User: The target is an archaeal HMA domain-containing protein: MPPERVVFAIRGLECASCAIDVGRALERIPGILEVNINYVIDKGYVEFDPARISWEVVSKALADRGYAAVRTR
The starting antibody Fv is: VH: QVQLVQSGAEVKKPGSSVKVSCKASGDISSDYAISWVRQAPGQGLEWMGGIKPRSGITNYAPKFQDTVTITADKSTNTVYMEMRSLRSEDTAVYYCASRPPFSPDGDYKQPWGQGTLVTVSS VL: QSALTQPASVSGSPGQSITISCTGTSSDGGNLEFVSWYQQHPGKAPKLMIFDVSERPSGVSNRFSGSKSGNTASLTISGLQVEDEADYYCSSHATNGVNRVFGGGTKLTVL

Modelled complex:
């Protein structure tokens, strides 16, 4: 059960405060260990406990907020 | 698949300004980002700043914060970089480069313009 | 002067593999999760070869690969060819998250 890190591209970030809000929302999800959202390059990564959460759950949380995200690594 | 075509070479005097254009073949009002990178003769690449044309958000390297203004005209699909208070060490090739809108089926190429030589001499 | 340190030059013979390193400082090049590599031939604009550490855009030969370990990213070119002779730059973002930085560049000579 080592942590899993996913690097992703994210669509829909139009402001710095939007990226901060998204990052904070993800950090609240149980099993999330680290979040980094960079609105300048429209990319981020998330590190999580794969026994508690999956990329699909994170991706859906982003989609529910209007941000399409695709895993790139 | 977007192409970037830049304005032509310029010769400027110290203390003057230059405004370089970068015209995209595609609609830049989407989630595009356009960056400006310069390269002095025989030197490496130096990131100056960038813009997201849809929102108008700009970011600048601290070195350029006070002398560079990046703008976009969405109606002409053109991004501009204006540098003020030119000095001889600003002699360089200035490139624009794009990050196209993310697409799951898309290709992550980053097209670059052909470069614009700006020569600053007295 | 750059927050990303590259060797000034590397050389190899046709058919060999070579590796170019890119080491970040904790203050400016700290998180290399988004490192990119660019190839530049004389008189030409740079071309993206690798993004997100290890990903290749379409049309880039699989002879080019990227990796990282700790605070060092690496570009490896296998099966070295004469046309690979160029300058190579790594790029990432400073630890404050907004500034993009380039390494100082590495001149690759194919002998």
């Amino acid at each position: 059960m080592p942590p899993e890190r996913v690097v992703f591209a994210i669509r829909g970030l139009e402001c710095a405060s939007c990226a901060i809000d998204v990052g904070r929302a993800l950090e609240r999800i149980p099993g999330i260990l680290e979040v980094n959202i960079n609105y300048v390059i429209d990319k981020g990564y998330v590190e999580f406990d794969p026994a508690r959460i999956s990329w699909e759950v994170v991706s859906k949380a982003l989609a529910d907020r209007g941000y399409a995200a695709v895993r790139t690594r | 698949q977007v192409q970037l075509v830049q304005s032509g070479a310029e010769v400027k005097k110290p203390g003057s300004s230059v405004k370089v254009s970068c015209k995209a073949s595609g609609d830049i009002s989407s989630d595009y980002a356009i960056s400006w990178v310069r390269q002095a003769p025989g030197q490496g690449l130096e990131w100056m700043g960038g813009i997201k044309p849809r929102s108008g958000i700009t970011n600048y390297a601290p070195k350029f914060q006070d002398t560079v203004t990046i703008t976009a005209d969405k109606s002409t699909n053109t991004v501009y970089m204006e540098m003020r208070s030119l000095r001889s060490e600003d002699t360089a090739v200035y490139y624009c480069a794009s990050r196209p809108p993310f697409s799951p089926d898309g290709d992550y190429k980053q097209p670059w313009g052909q470069g614009t030589l700006v020569t600053v001499s007295s | 002067q750059s927050a990303l340190t590259q060797p000034a030059s590397v050389s190899g013979s046709p058919g060999q593999s070579i590796t170019i390193s890119c080491t970040g400082t904790s203050s400016d090049g700290g998180n290399l999760e988004f490192v990119s590599w660019y190839q530049q031939h004389p008189g030409k604009a740079p071309k993206l070869m690798i993004f997100d550490v290890s990903e290749r855009p379409s049309g880039v030969s699989n002879r080019f690969s990227g990796s990282k370990s700790g605070n060092t990213a690496s570009l490896t070119i296998s099966g070295l060819q004469v046309e690979d002779e160029a300058d190579y730059y790594c790029s990432s973002h400073a630890t404050n998250g907004v500034n993009r930085v380039f390494g100082g560049g590495t001149k690759l000579t194919v002998l």

Reply: All structures and binding outcomes here are predictions, untested by experiment.

User: I number each chain sequentially, using H: for heavy, L: for light and no prefix for the target. The first trial is L:H93F, where the CDR-L3 histidine touches Ile41. Does predicted binding go down?

Reply: No, it is predicted to go up, and this becomes the reference. L:Phe93 keeps Ile41 and adds Asn38. A larger, less polar ring probably suits the hydrophobic Ile41.

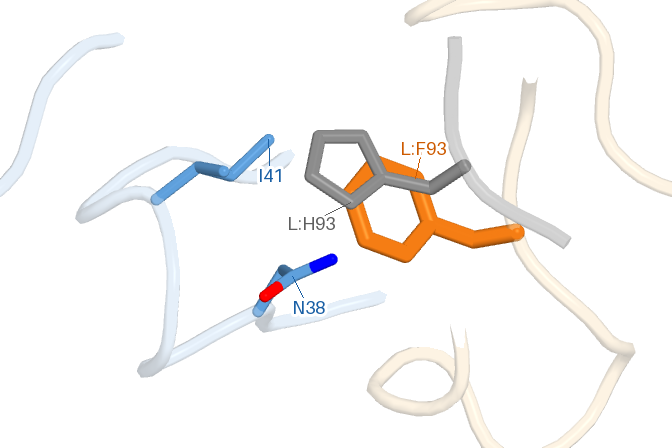
L:H93F beside Asn38 and Ile41, with the old side chain gray, the new one orange and target residues blue. The close-ups each come from a single predicted structure, whose polar contacts are dashed; the description keeps to bonds found in a majority of the models.

User: Any predicted binding penalty from H:K52L with L:R100Y? H:Lys52 salt-bridges Asp42 and hydrogen-bonds to Tyr39's backbone; L:Arg100 grazes Ile41.

Reply: Yes, a predicted penalty, so the reference stays. No reliable pose emerges. Leucine cannot make either polar interaction, a plausible cause, though L:Tyr100 may contribute.

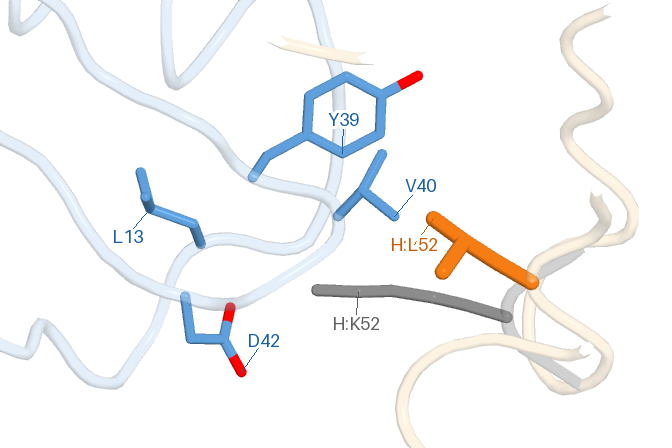
H:K52L near Leu13, Tyr39 and Asp42.

User: Do H:K52R, L:E33M, L:D52S and L:F93L leave modelled binding stronger or weaker? The first three replace salt-bridge partners of Asp42, Arg5/Arg73 and Lys43, respectively; the fourth replaces the ring against Ile41.

Reply: Far weaker, by prediction, with no dependable pose. Removing two acids that face basic residues is probably costly, but no mutation is isolated.

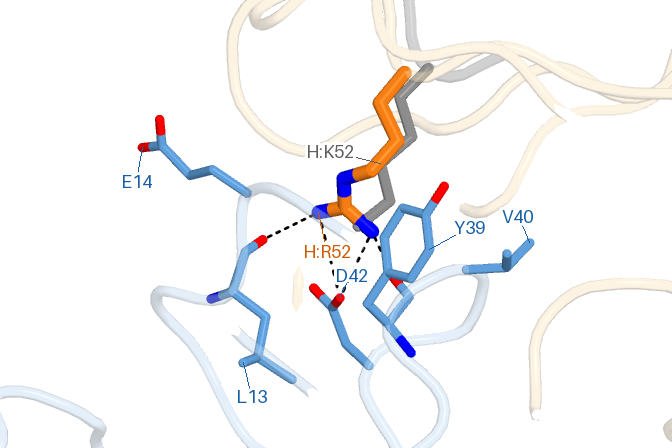
H:K52R near Glu14, Tyr39 and Asp42.

User: Are H:A33M, H:I57V, H:F102E and L:D52F expected to reinforce the interaction? H:Ala33 skims Val40, H:Ile57 touches Cys15 and Tyr39, H:Phe102 touches Ala9, and L:Asp52 pairs with Lys43.

Reply: No, it is predicted to stay about level, and the reference stands. The pose shifts: H:Met33 meets Tyr39 and Val40, and L:Phe52 meets Val7, Tyr45 and Arg73, while H:Val57 loosens and H:Glu102 disengages. New packing may offset the lost interactions.

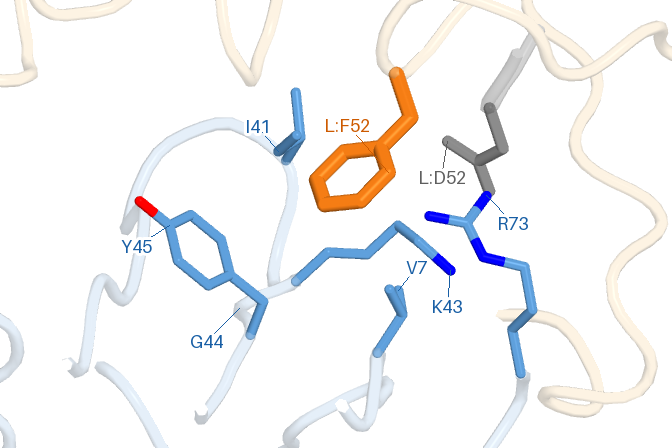
L:D52F with Val7, Lys43, Tyr45 and Arg73.

User: Is the H:D31A, L:F93Y variant predicted to bind worse? H:Asp31 lies near the similarly charged Glu14, and L:Phe93 rests on Asn38 and Ile41.

Reply: Yes, the prediction is far worse, without a trustworthy pose. Relieving repulsion ought to help, so I suspect the hydroxyl added near Ile41, though either mutation could be responsible.

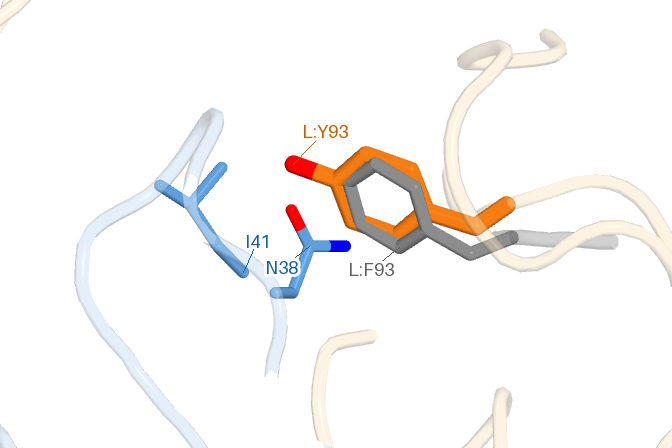
L:F93Y beside Asn38 and Ile41.

User: What affinity change is expected from H:I57S with H:P104V? H:Ile57, in CDR-H2, contacts Cys15 and Tyr39; H:Pro104, in CDR-H3, has no lasting contact.

Reply: A large predicted increase, making this the reference. H:Ser57 hydrogen-bonds to Tyr39 and Glu14's backbone, although H:Arg54 loses its salt bridge to Glu14. A small hydroxyl seems to suit these polar groups. H:Val104 remains unengaged, but an indirect contribution is possible.

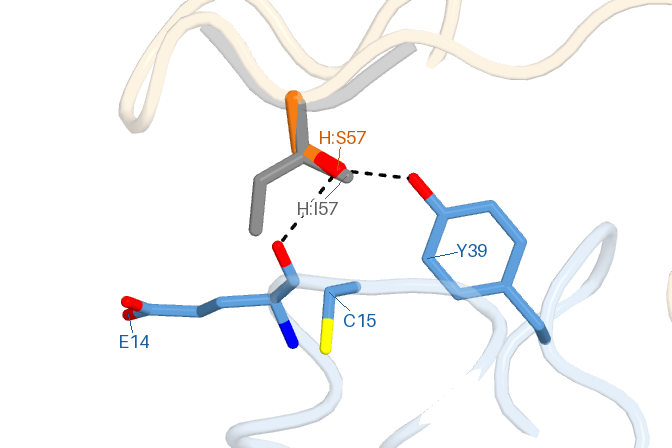
H:I57S near Glu14, Cys15 and Tyr39, with the old binder laid onto the new pose.

User: After H:R99N, H:D107E, L:F93Y and L:G97Y, does computed binding go down? H:Arg99 salt-bridges Asp42, H:Asp107 has no stable contact, L:Phe93 covers Asn38, Val40 and Ile41, and L:Gly97 shares a backbone hydrogen bond with Tyr39.

Reply: Yes, predicted binding drops sharply. Both new tyrosines retain the old contacts, and L:Tyr97 adds Asn36 and Asn38, but H:Asn99 loses Asp42. That missing salt bridge is a likely cause, with L:Tyr93 again a suspect.

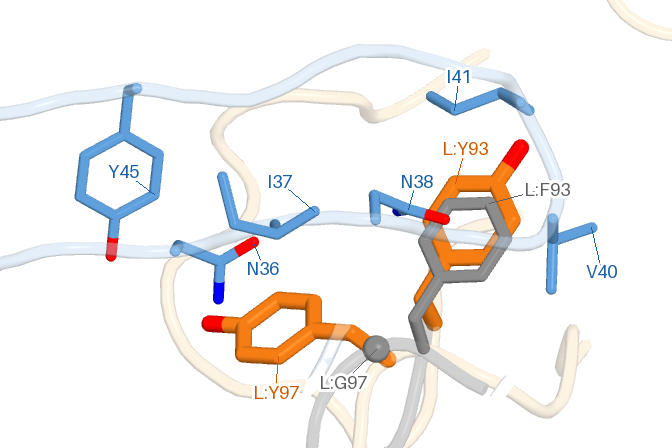
L:G97Y and L:F93Y with Asn36, Asn38, Val40 and Ile41.

User: Any expected penalty from H:F102Y alone? This CDR-H3 phenylalanine leans on Ala9.

Reply: None predicted, and no bonus either, so it is not kept. H:Tyr102 leaves Ala9 and just brushes Arg11, apparently trading one minor contact for another.

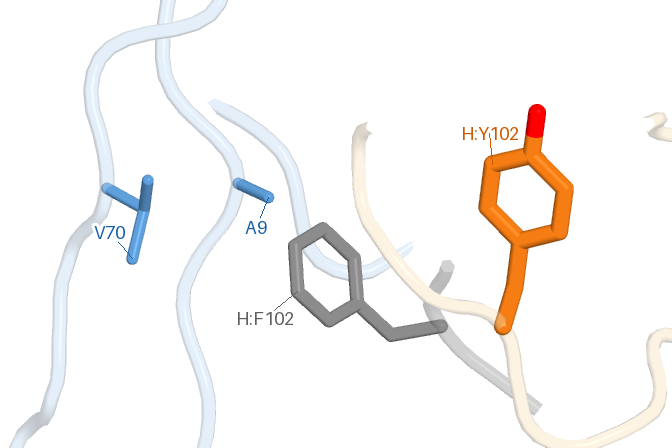
H:F102Y near Ala9 and Val70.

User: Tell me whether H:P101L, H:F102Y, L:V98Q and L:N99T leave predicted affinity above or below the reference's. H:Pro101 lacks a steady partner, H:Phe102 touches Ala9, L:Val98 meets the helix residues Ala16 and Ile20, and L:Asn99 grazes Val40.

Reply: Above, by prediction, and all four enter the reference. L:Gln98 keeps the helix contacts and hydrogen-bonds to the backbones of Ile37 and Tyr39. H:Tyr102 lies against Ile10 and Arg11, while the other two make only faint contact. Glutamine's reach and amide plausibly help, though its share is not isolated.

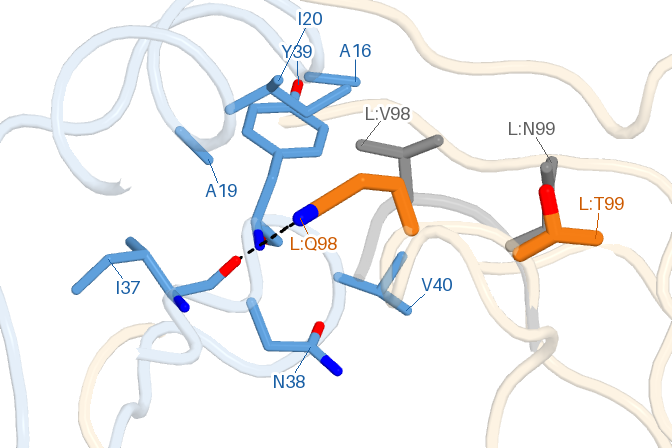
L:V98Q and L:N99T with Ala16, Ile20, Ile37, Tyr39 and Val40.

User: Is H:K109E expected to reinforce the interaction? This CDR-H3 lysine has no persistent target contact.

Reply: No, it is predicted to undermine it. The glutamate is also unengaged. Elsewhere, H:Ser57's backbone bond to Tyr39 disappears and H:Val104 reaches Val70, but these contacts do not clearly explain the decline.

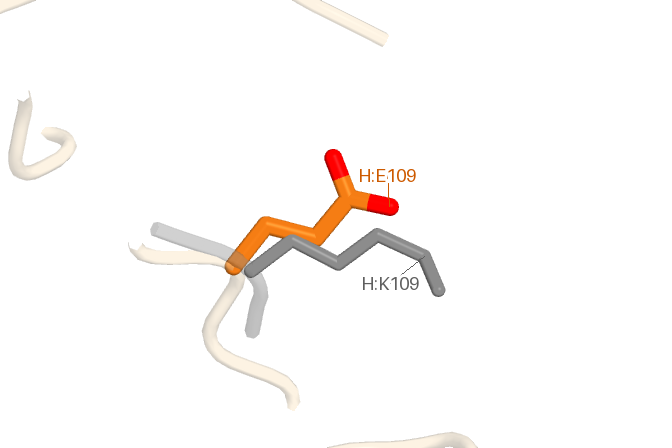
H:K109E, with no target residue close enough to draw.

User: Is the variant with H:S57V, H:R99I, L:F34V and L:F51Y predicted to bind worse? H:Ser57 bonds to Glu14 and Tyr39, and H:Arg99 to Val40 and Asp42. L:Phe34 spans Val7, Ile41, Lys43, Gly44 and Tyr45, while framework L:Phe51 skims Lys43.

Reply: Yes, far worse in the prediction. H:Val57 and H:Ile99 keep some packing but lose the polar bonds, L:Val34 reaches only Ile41, and L:Tyr51 changes little. The losses probably add up.

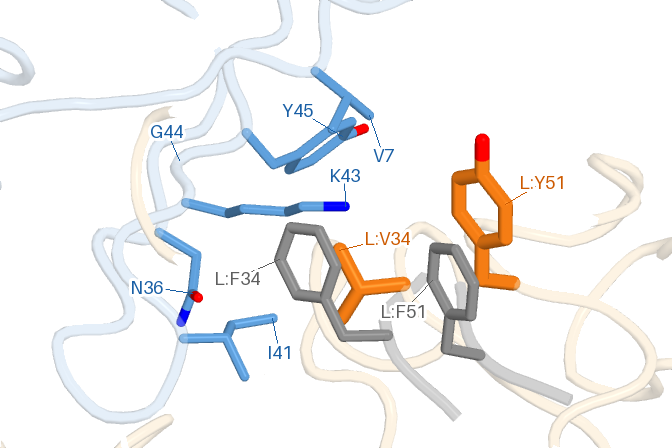
L:F34V and L:F51Y with Val7, Ile41, Lys43 and Tyr45.

User: What affinity change is expected from H:S57I, H:L101P, H:V104P and L:Q98V, all restoring starting residues? H:Ser57 and L:Gln98 hydrogen-bond around Tyr39; H:Leu101 and H:Val104 brush Asp42 and Thr72, respectively.

Reply: A large predicted decrease. H:Ile57 and L:Val98 touch Tyr39 without hydrogen bonds, L:Val98 misses the helix, and neither proline engages. This supports polar side chains at H:57 and L:98, although the prolines could also alter the loop.

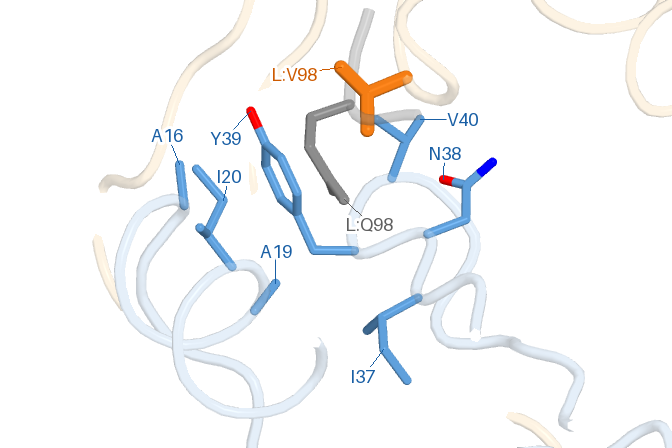
L:Q98V with Ala16, Ile20, Ile37 and Tyr39.

User: After H:S55V, does modelled binding go down? This CDR-H2 serine only just reaches Glu14.

Reply: No, predicted binding stays about level, and the reference holds. Valine sits more closely against Glu14, while H:Ser57's backbone bond to Tyr39 is lost. Extra packing here seems to offer little.

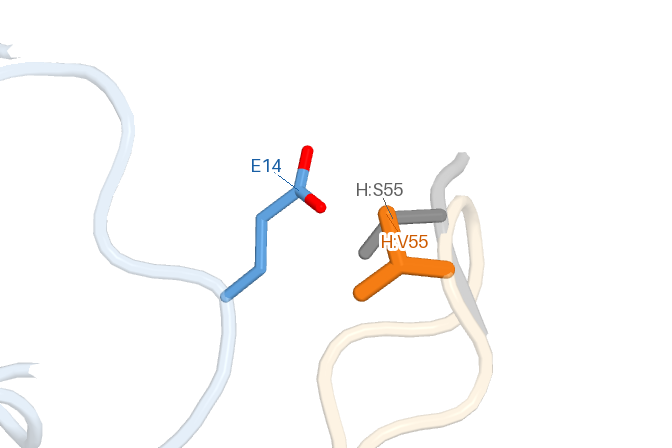
H:S55V beside Glu14.

User: Any computed penalty from H:Q110E with L:T95S? Neither old residue consistently touches the target.

Reply: None predicted, nor any bonus, so neither is kept. Both replacements remain unengaged, which probably explains the tolerance. The contact changes elsewhere match those of H:K109E, suggesting they do not cause that decline by themselves.

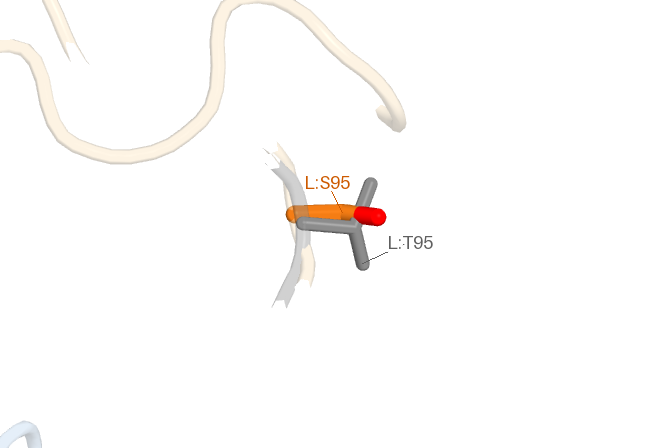
L:T95S, with no target residue close enough to draw.

User: Is predicted binding stronger or weaker with L:N31D and L:R100Q? L:Asn31 lightly touches Asn36, and L:Arg100 skims Val40 and Ile41.

Reply: It is predicted to be weaker. L:Asp31 loses Asn36, and L:Gln100 grazes only Val40. H:Trp47 also loses Val40, and L:Gly97 trades its bond to Asn38 for one to Tyr39. These peripheral positions may support their neighbors, or the more negative charge may matter.

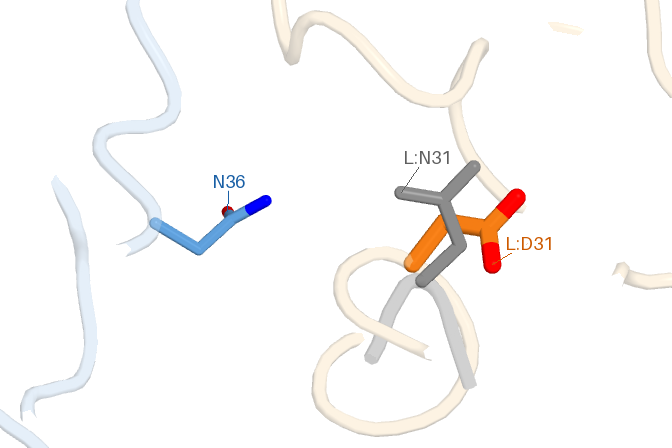
L:N31D near Asn36.

User: Are H:T58I, L:E33H, L:D52Q and L:Q98I expected to reinforce the interaction? H:Thr58 brushes Tyr39, the acids pair with Arg5, Arg73 and Lys43, and L:Gln98 bonds to Ile37 and Tyr39.

Reply: No, they are predicted to undermine it severely. The pose shifts, L:Ile98 merely grazes Gly66, and the other three hold no stable contact. Losing salt bridges and backbone bonds together probably unseats the light chain.

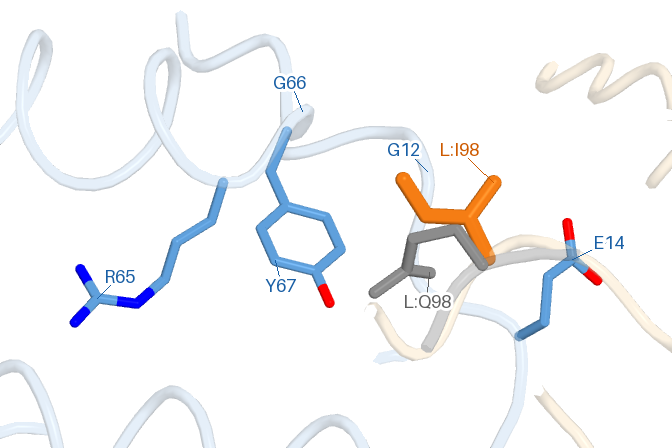
L:Q98I with Arg65, Gly66 and Tyr67, the old binder laid onto the new pose.

User: Is the L:F34I, L:G97T variant predicted to bind worse? L:Phe34, in CDR-L1, covers the patch around Val7, Ile41 and Tyr45; L:Gly97's backbone bonds to Asn38.

Reply: Yes, far worse by prediction. L:Ile34 retains only Val7, and L:Thr97 disengages. Like valine earlier, isoleucine seems unable to replace the broad ring, though losing glycine's flexibility may also hurt.

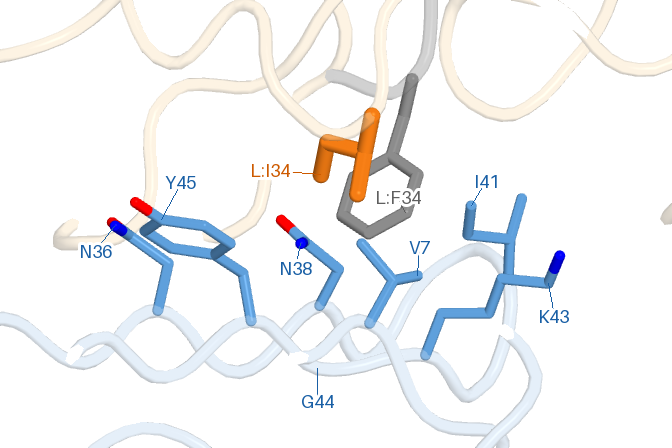
L:F34I with Val7, Ile41, Gly44 and Tyr45.

User: Which design is best overall?

Reply: The reference carrying H:I57S, H:P101L, H:F102Y, H:P104V, L:H93F, L:V98Q and L:N99T. It has a confidently modelled interface and is predicted to bind far better than the start: VH: QVQLVQSGAEVKKPGSSVKVSCKASGDISSDYAISWVRQAPGQGLEWMGGIKPRSGSTNYAPKFQDTVTITADKSTNTVYMEMRSLRSEDTAVYYCASRPLYSVDGDYKQPWGQGTLVTVSS VL: QSALTQPASVSGSPGQSITISCTGTSSDGGNLEFVSWYQQHPGKAPKLMIFDVSERPSGVSNRFSGSKSGNTASLTISGLQVEDEADYYCSSFATNGQTRVFGGGTKLTVL

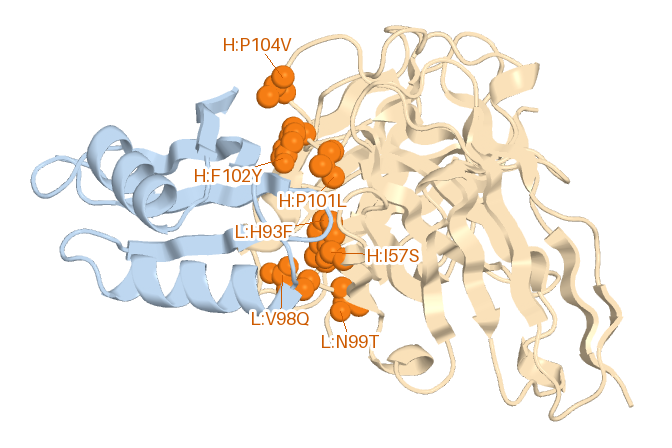
The final complex, target pale blue and binder pale orange, with side chains changed from the start as orange spheres.

User: What does this target want from a binder?

Reply: The predictions favor surrounding the Tyr39–Ile41 loop. Its hydrophobic side chains suit aromatic rings: L:Phe34 across Ile41 and the adjoining strands, L:Phe93 against Val40 and Ile41, and H:Trp47 on Val40. Tyr39 and nearby backbone suit hydrogen-bonding side chains, a short serine at H:57 and a longer glutamine at L:98.

They also favor matched charges, with H:Lys52 and H:Arg99 facing Asp42, L:Glu33 facing Arg5 and Arg73, and L:Asp52 facing Lys43.

They disfavor removing those charges without compensating contacts, branched aliphatic residues at L:34, H:57 or L:98, tyrosine at L:93, and replacing L:Gly97. Those warnings come from combined mutations, so individual blame is uncertain. H:K109E, tried alone, suggests that even a charge reversal outside the contacts can cost predicted affinity.